The target is a glyoxalase/bleomycin resistance/dioxygenase family protein from Hamadaea. The site on it combines a hydrophobic helical patch with surrounding loops, several of them acidic.

Target sequence: MFRDPFPIFLTDDITVMTAFYRDLLGFGETYRFPPSHEDEPEFVVLSLGGAQFGFGRAGSVPLHGRLRSLETGNRVEVCVYTDDVDEAVAMLRDHGTPVLFEPADQPWGERAAYVADPDGNPVLIVARI

The binder is an antibody Fv, numbered sequentially along each chain. Its residues are marked VH or VL, and unmarked residues belong to the target.

Starting design: VH: EVQLVESGGGLVQPGGSLRLSCAASGFTVKFYRIHWVRQSPGKGLEWVARILHQYDVTRYADSVKGRFTISADTSKNTAYLQMNSLRAEDTAIYYCSRTPQTGDRGFEYWGQGTLVTVSS VL: DIQMTQSPILLSASVGDRVTITCRASQDIGSDLAWYQQRTNGSPRLLIYSASTLHSGVPSRFSGSRSGTDFTLTISSLQPEDIADYYCQQTFIFPRTFGAGTKVEIK

The two are predicted to dock like this:
């Protein structure tokens, strides 16, 4: 029996990635290892609305370099809902977040934009029209 | 046009202090990773420190940790490297550099460098 | 820390020659490698990032490739302005580490 699925993102800068998702997107930190250290953590879990998203330090084991050599392009993105896409994107832009695609109404009945996180991953900002 | 201009280098005795400046134009320092990289005949190119002032996060090479402090002043659009307890092996040309906002995948802009000489 | 081993230390060639410079990482780093050019009395200049992607404004005679942990910078037809030192750098983890450099000169 499987339980508690969540994605883990490997990054060389957990502190910067945590700051983006926590401070700009409103995620809450629920786990940190080591638990009370100001130095770079090895692993962090953030949550928002019951969903979890993990960050692992790239290069903590040699396997990470081999996994990175298996690159096949972007196959995954982060998706967050908001009440007002235009306001969310404006706030993110004012805080220096790169906007990859400006807010636009989409054929499936949602308004959507894309921004980049500090590692350059696409983050879909979306609301129902 | 993106530009970075280092200043504050000079001759200093071992144990002394210097503060380097990295004046930026054409972009807002607060929102970019700013790195210090040094170059010496003995060790070549060596990464020293990085700041992302937006989140007040800093990182240091082990060789300078506890002696150097990287900071930024957003009102002057300038990053700084405070170097204390200087040693002979800190002698180098110090560059500041910026990486892209969408990934830390290369030092795309460099200043001209400022020479720090630590000698008795 | 990841060691970057660069060869040759010195490369002499004629204008128009194809030249190659190699760089080996001490562990797997994927394609997280950059190449820099530094002319005498100049600052480093980014040529290639992500092992093979040409940086904006860099002449197309420069190219990069990867085979496992071995990386190659190629200049397809050496020009007089290509006299410089060349450095590789891994961008996989901190601390960022550089190769010792390759000096390229004209015969």
């Amino acid at each position: 029996m499987f339980r508690d699925p969540f994605p883990i993102f490997l990054t060389d800068d957990i502190t910067v990635m945590t700051a983006f998702y926590r401070d700009l997107l409103g995620f809450g930190e629920t786990y940190r290892f080591p638990p009370s250290h100001e130095d770079e953590p090895e692993f962090v879990v953030l949550s928002l609305g019951g969903a979890q998203f993990g960050f692992g330090r790239a290069g903590s084991v040699p396997l990470h370099g081999r996994l990175r050599s298996l690159e096949t392009g972007n196959r995954v993105e982060v998706c967050v809902y908001t009440d007002d896409v235009d306001e969310a994107v404006a706030m993110l832009r004012d805080h220096g977040t790169p906007v990859l695609f400006e807010p636009a109404d989409q054929p499936w009945g949602e308004r959507a934009a894309y921004v980049a996180d500090p590692d350059g991953n696409p983050v879909l900002i979306v609301a129902r029209i | 046009e993106v530009q970075l201009v280092e200043s504050g280098g000079g001759l200093v005795q071992p144990g002394g202090s210097l503060r380097l400046s990295c004046a930026a134009s054409g972009f807002t320092v607060k929102f970019y990773r700013i790195h210090w990289v040094r170059q010496s005949p003995g060790k070549g190119l060596e990464w020293v420190a990085r700041i992302l002032h937006q989140y007040d996060v800093t990182r240091y090479a082990d060789s300078v940790k506890g002696r150097f402090t990287i900071s930024a002043d957003t009102s002057k659009n300038t990053a700084y490297l405070q170097m204390n307890s200087l040693r002979a092996e800190d002698t180098a040309i110090y560059y500041c550099s910026r990486t892209p906002q969408t990934g830390d995948r290369g030092f795309e802009y460099w200043g001209q460098g400022t020479l720090v000489t630590v000698s008795s | 820390d990841i060691q970057m081993t660069q060869s040759p230390i010195l490369l002499s060639a004629s204008v128009g020659d194809r030249v190659t410079i190699t760089c080996r990482a001490s562990q797997d780093i994927g394609s997280d490698l950059a190449w820099y050019q530094q002319r005498t009395n100049g600052s480093p200049r980014l040529l290639i990032y992500s092992a093979s992607t040409l940086h904006s404004g860099v002449p197309s005679r420069f190219s990069g490739s990867r085979s496992g942990t071995d990386f190659t910078l190629t200049i397809s037809s050496l020009q007089p302005e290509d006299i410089a030192d060349y450095y590789c750098q891994q961008t996989f983890i901190f601390p960022r580490t550089f190769g010792a450099g390759t000096k390229v000169e004209i015969k």

All structures and binding effects here come from computation and would have to be checked by experiment. Each candidate is made from, and compared with, the reference: the best design so far.

## Candidate 1: VL 93

With glycine in place of VL Ile93, predicted affinity decreases sharply. This CDR-L3 isoleucine rests against Ala58, whereas the variant cannot be placed reliably on the target. Glycine removes the side chain and may also loosen the loop.

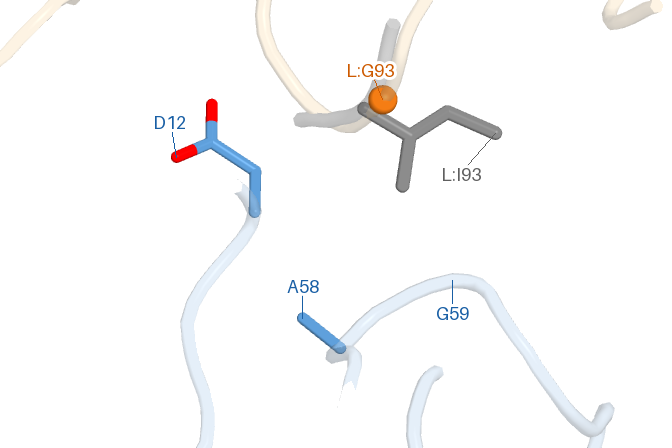
Glycine in place of VL Ile93 near target Asp12, Ala58 and Gly59, with the old side chain gray, the new residue orange and the target's residues blue. Throughout, dashed lines are the polar contacts of just the one model drawn; the discussion ignores those that don't recur across predictions.

## Candidate 2: VL 96

Lysine in place of VL Arg96 is predicted to strengthen binding, and the swap is kept. Either side chain forms a salt bridge from CDR-L3 to Asp12. The differences lie in CDR-H3, where VH Gly103 gains a backbone hydrogen bond with Pro118 and VH Thr102 shifts its packing from Pro98 to Gly120. The slimmer lysine may let that neighboring loop settle better.

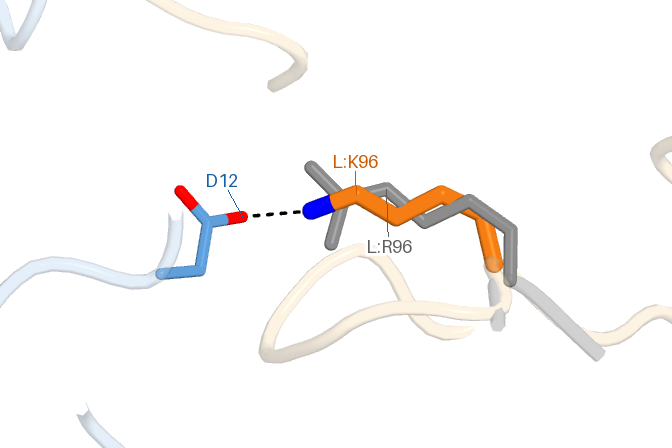
Lysine in place of VL Arg96, beside target Asp12.

## Candidate 3: VH 102

The modelled interface deteriorates severely with isoleucine in place of VH Thr102. The threonine lies against Gly120 and shares a backbone hydrogen bond with it, while the variant has no dependable binding geometry. Exchanging a hydroxyl for extra hydrocarbon may disturb this close approach.

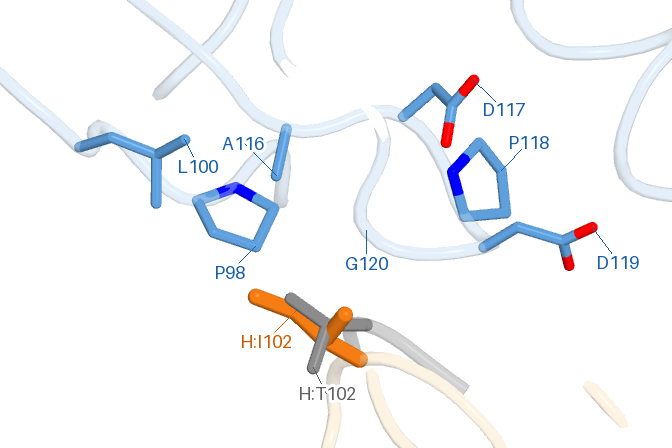
Isoleucine in place of VH Thr102, near target Pro98, Leu100 and Ala116 through Gly120.

## Candidate 4: VL 32 and 92

With arginine in place of VL Asp32 and tyrosine in place of VL Phe92, predicted affinity increases, and both enter the reference. In CDR-L1, VL 32 trades a salt bridge with Arg68 for a hydrogen bond to Ser69. The ring at VL 92 keeps Ala58 and picks up Gly59, leaving His64, Gly65 and Arg68.

Elsewhere, VH Arg59 gains a salt bridge with Asp13, though it also nears the like-charged Arg57. VH Thr102 regains Pro98 but loses its backbone bond to Gly120, and VL Asp28 leaves Gly65 and Arg66. The benefit may come from this broad rearrangement, and neither swap can be credited alone.

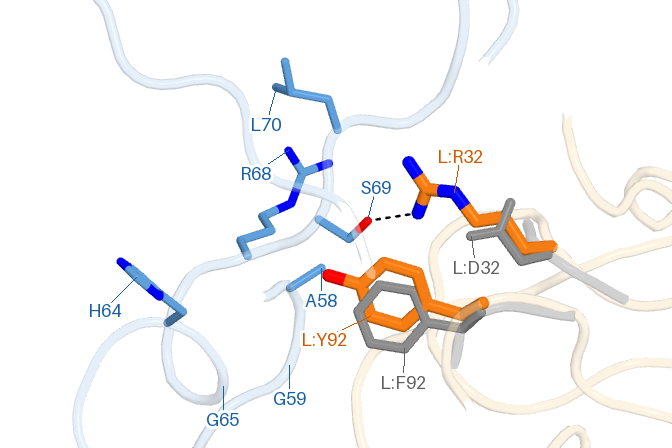
Arginine in place of VL Asp32 and tyrosine in place of VL Phe92, near target Ala58, Gly59, Arg68 and Ser69.

## Candidate 5: VH 103, VL 32 and 92

Asparagine in place of VH Gly103, isoleucine in place of VL Arg32 and threonine in place of VL Tyr92 are together predicted to weaken binding greatly. The original residues supply, respectively, the backbone bond to Pro118, the hydrogen bond to Ser69 and packing against Ala58 and Gly59. No trustworthy complex emerges to show which change matters most.

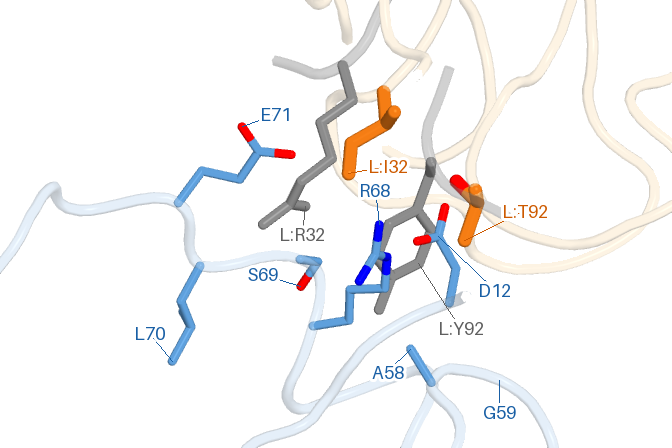
Isoleucine in place of VL Arg32 and threonine in place of VL Tyr92, near target Ala58, Gly59 and Ser69.

## Candidate 6: VH 55 and VL 29

With valine in place of VH Tyr55 and leucine in place of VL Ile29, predicted affinity decreases steeply. The CDR-H2 tyrosine covers the helical patch at Ala19, Phe20 and Leu24, while the isoleucine only grazes Ser69. The variant's placement is uncertain. Valine is plausibly too short for the patch, though the VL swap may contribute.

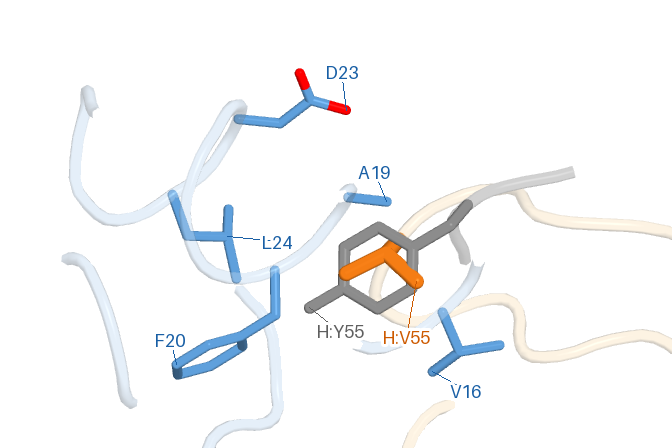
Valine in place of VH Tyr55, facing target Val16, Ala19, Phe20 and Leu24.

## Candidate 7: VH 102 and VL 92

The modelled interface deteriorates with valine in place of VH Thr102 and phenylalanine in place of VL Tyr92. Valine adds Ala116 to the existing contacts with Pro98 and Gly120, and phenylalanine retains Ala58 and Gly59. However, VH Arg59 loses its bridge to Asp13 and VL Arg32 its bond to Ser69. Each swap removes a hydroxyl, and the added packing apparently fails to offset the polar losses elsewhere.

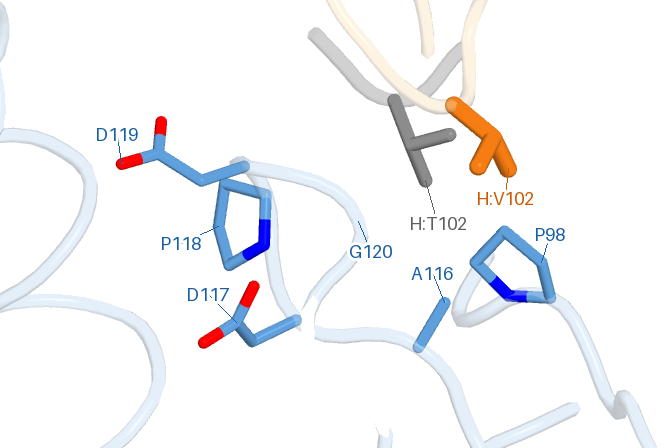
Valine in place of VH Thr102, near target Pro98, Ala116 and Gly120.

## Candidate 8: VH 50 and VL 32

Combining valine in place of VH Arg50 with histidine in place of VL Arg32 is predicted to weaken binding drastically. In the reference, VH Arg50 in CDR-H2 pairs with Asp13 and VL Arg32 bonds to Ser69. The variant finds no convincing position. Losing positive charge beside the acidic loop is a likely cause, but the swaps are not separated.

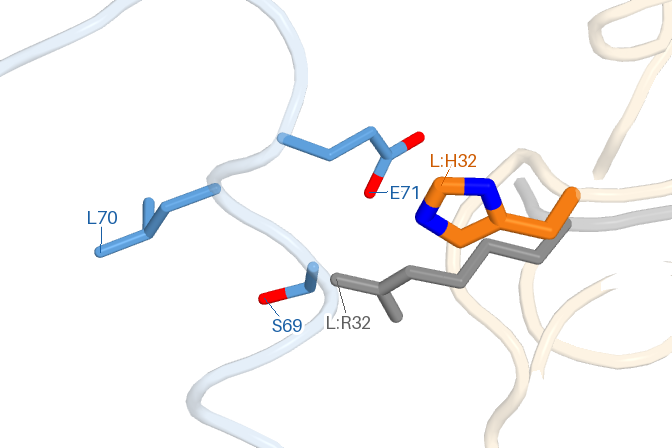
Histidine in place of VL Arg32, near target Ser69, Leu70 and Glu71.

## Candidate 9: VH 102

Predicted affinity decreases with methionine in place of VH Thr102. Methionine keeps Pro98 and Gly120 and reaches on to Leu100 and Ala116, so the contacts alone do not explain the decline. Taken with isoleucine and valine, it suggests that this position prefers a small polar residue to added hydrophobic surface.

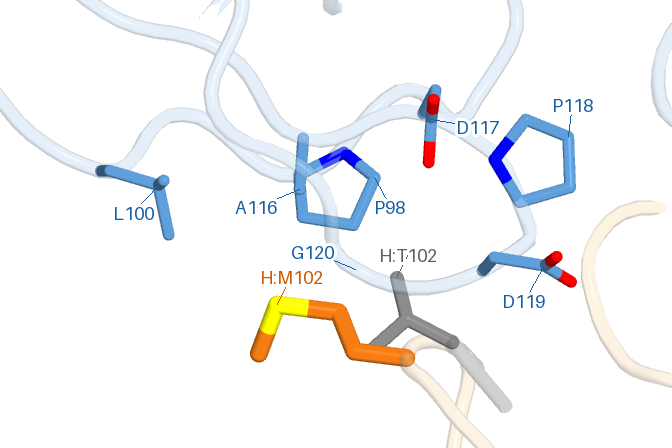
Methionine in place of VH Thr102, near target Pro98, Leu100, Ala116 and Gly120.

## Candidate 10: VL 32 and 94

With serine in place of VL Arg32 and tyrosine in place of VL Phe94, the modelled interface deteriorates. Serine hydrogen-bonds to Arg68 instead of Ser69, and the CDR-L3 ring stays against Asp12 but leaves Asp13. VH Arg33 gains a salt bridge to Asp13 as VH Arg59 loses its own, and VH Gly103 no longer bonds to Pro118. These losses may outweigh the gains, with either swap potentially responsible.

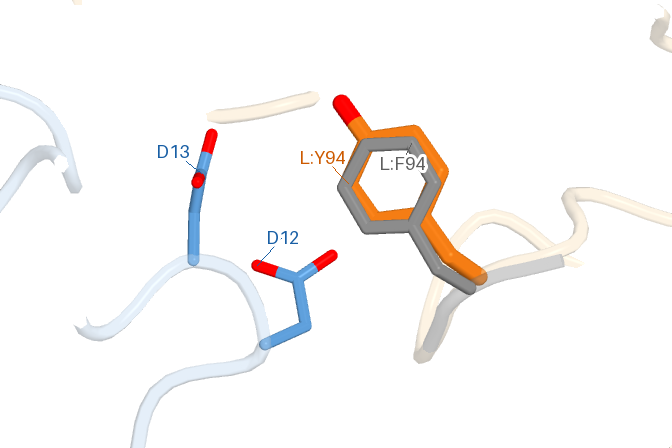
Tyrosine in place of VL Phe94, beside target Asp12 and Asp13.

## Candidate 11: VL 92

Glutamine in place of VL Tyr92 is predicted to weaken binding. Where the ring sits against Ala58 and Gly59, glutamine only brushes them and Asp12. The links from VH Arg59 to Asp13, VL Arg32 to Ser69 and VL Ile93 to Asp12 also disappear, suggesting that tyrosine helps hold the wider interface in register.

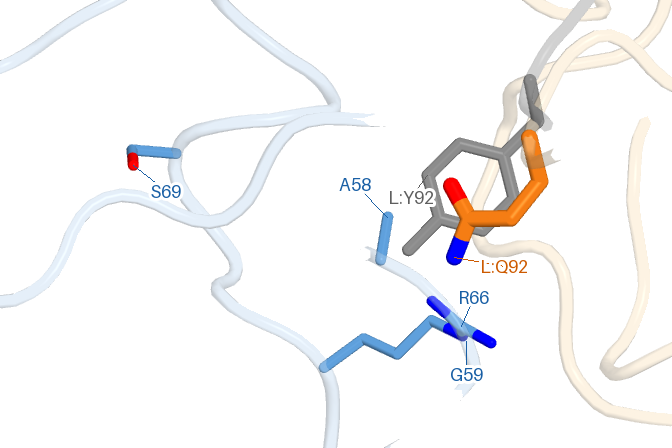
Glutamine in place of VL Tyr92, near target Ala58, Gly59, Arg66 and Ser69.

## Candidate 12: VH 33 and VL 93

With asparagine in place of both VH Arg33 and VL Ile93, predicted affinity decreases greatly. The CDR-H1 arginine hydrogen-bonds to the backbone of Pro118, and the isoleucine nestles against Asp12, Ala58 and Gly59. The variant's orientation is unresolved. Asparagine seems too short for the first role and too polar for the second, though their shares of the loss are unknown.

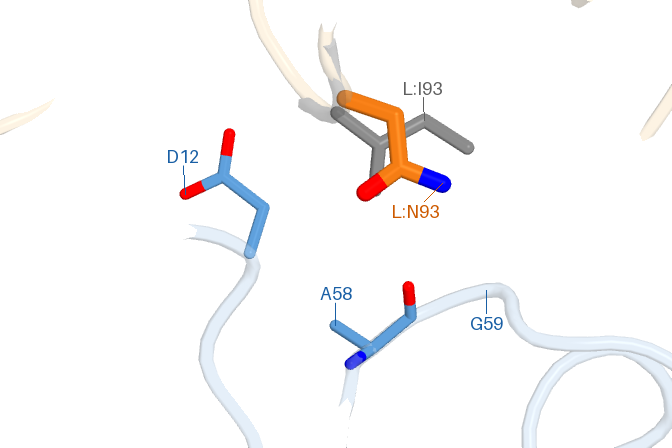
Asparagine in place of VL Ile93, laid onto the reference's pose near target Asp12, Ala58 and Gly59.

## Candidate 13: VH 59

The modelled interface deteriorates with lysine in place of VH Arg59. This CDR-H2 arginine bonds to the backbone of Asp12, bridges Asp13 and Glu40, and lies along Glu40. Lysine retains only the Glu40 salt bridge, and escaping the positive Arg57 does not compensate. Since the charge is unchanged, arginine's broad, branched head probably matters for reaching several partners.

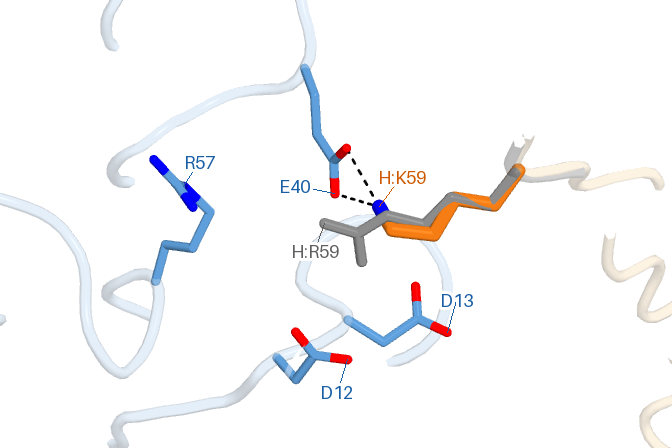
Lysine in place of VH Arg59, among target Asp12, Asp13, Glu40 and Arg57.

## Candidate 14: VH 52, 57 and 105

With phenylalanine in place of VH Leu52, glycine in place of VH Val57 and lysine in place of VH Arg105, the modelled interface improves, and all three are carried forward. Phenylalanine meets Val16 as leucine does. Glycine gives up valine's packing against Thr15 and Val16, merely skimming the latter. Neither residue at VH 105 has a lasting target contact.

VH Tyr55 now extends to Val16 and Pro118, and the Asp12 salt bridge passes from VL Lys96 to VH Arg59. Redistributing bulk in CDR-H2 may seat the tyrosine better, but no swap is tested alone.

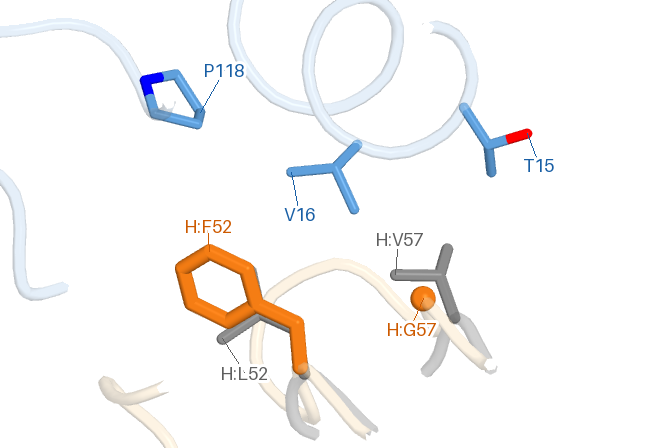
Phenylalanine in place of VH Leu52 and glycine in place of VH Val57, near target Thr15, Val16 and Pro118.

## Candidate 15: VH 55

Glycine in place of VH Tyr55 is predicted to weaken binding severely. Packing across Val16, Ala19, Phe20, Leu24 and Pro118 dwindles to glancing contact with Thr15 and Ala19. VH Gln54 loses its hydrogen bond to the His95 backbone, VH Arg59 stops packing against Glu40, and the Asp12 salt bridge reverts to VL Lys96. This isolated swap points to the tyrosine as an anchor.

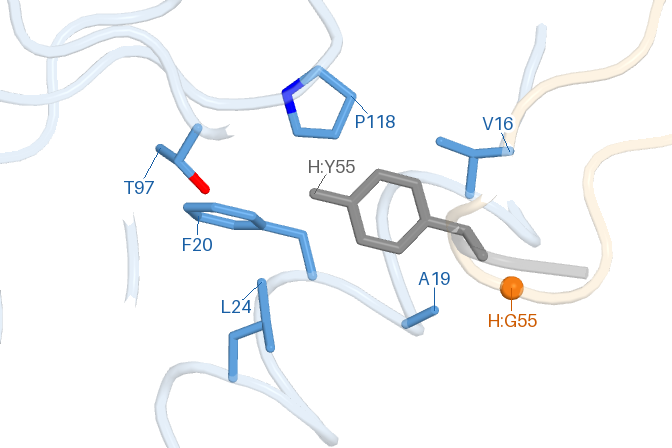
Glycine in place of VH Tyr55, facing target Val16, Ala19, Phe20, Leu24 and Pro118.

## What the predictions favor

Candidate 14 is the best design overall, with far higher predicted affinity than the start. It carries VH Phe52, VH Gly57 and VH Lys105, along with VL Arg32, VL Tyr92 and VL Lys96.

Final design: VH: EVQLVESGGGLVQPGGSLRLSCAASGFTVKFYRIHWVRQSPGKGLEWVARIFHQYDGTRYADSVKGRFTISADTSKNTAYLQMNSLRAEDTAIYYCSRTPQTGDKGFEYWGQGTLVTVSS VL: DIQMTQSPILLSASVGDRVTITCRASQDIGSRLAWYQQRTNGSPRLLIYSASTLHSGVPSRFSGSRSGTDFTLTISSLQPEDIADYYCQQTYIFPKTFGAGTKVEIK

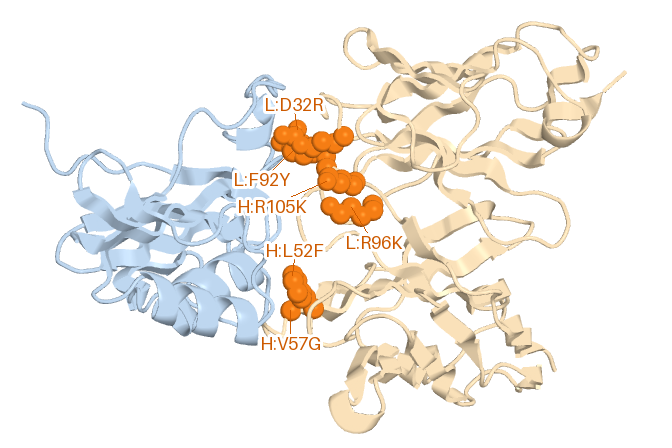
The whole final complex, with the target pale blue, the binder pale orange and the side chains that differ from the start as orange spheres.

The predictions favor a large aromatic at VH 55 over the helical patch, with a hydrophobic neighbor at VH 52 against Val16. Around Asp12, Asp13 and Glu40 they favor positive charge, specifically arginine at VH 59. Arginines at VH 33 and VH 50 also engage Asp13, although they are replaced only in combined swaps. At VL 96, lysine fares better than arginine.

Against Ala58 and Gly59, the models prefer tyrosine at VL 92 beside isoleucine at VL 93. Arginine at VL 32, bonding to Ser69, is supported only by combined swaps. VH 102 does best as a small, polar threonine.

The changes to avoid, on these predictions, are shrinking VH 55 or VL 93, removing the ring at VL 92, stripping the VH arginines from the acidic loop, and making VH 102 more hydrophobic, even when that adds contacts.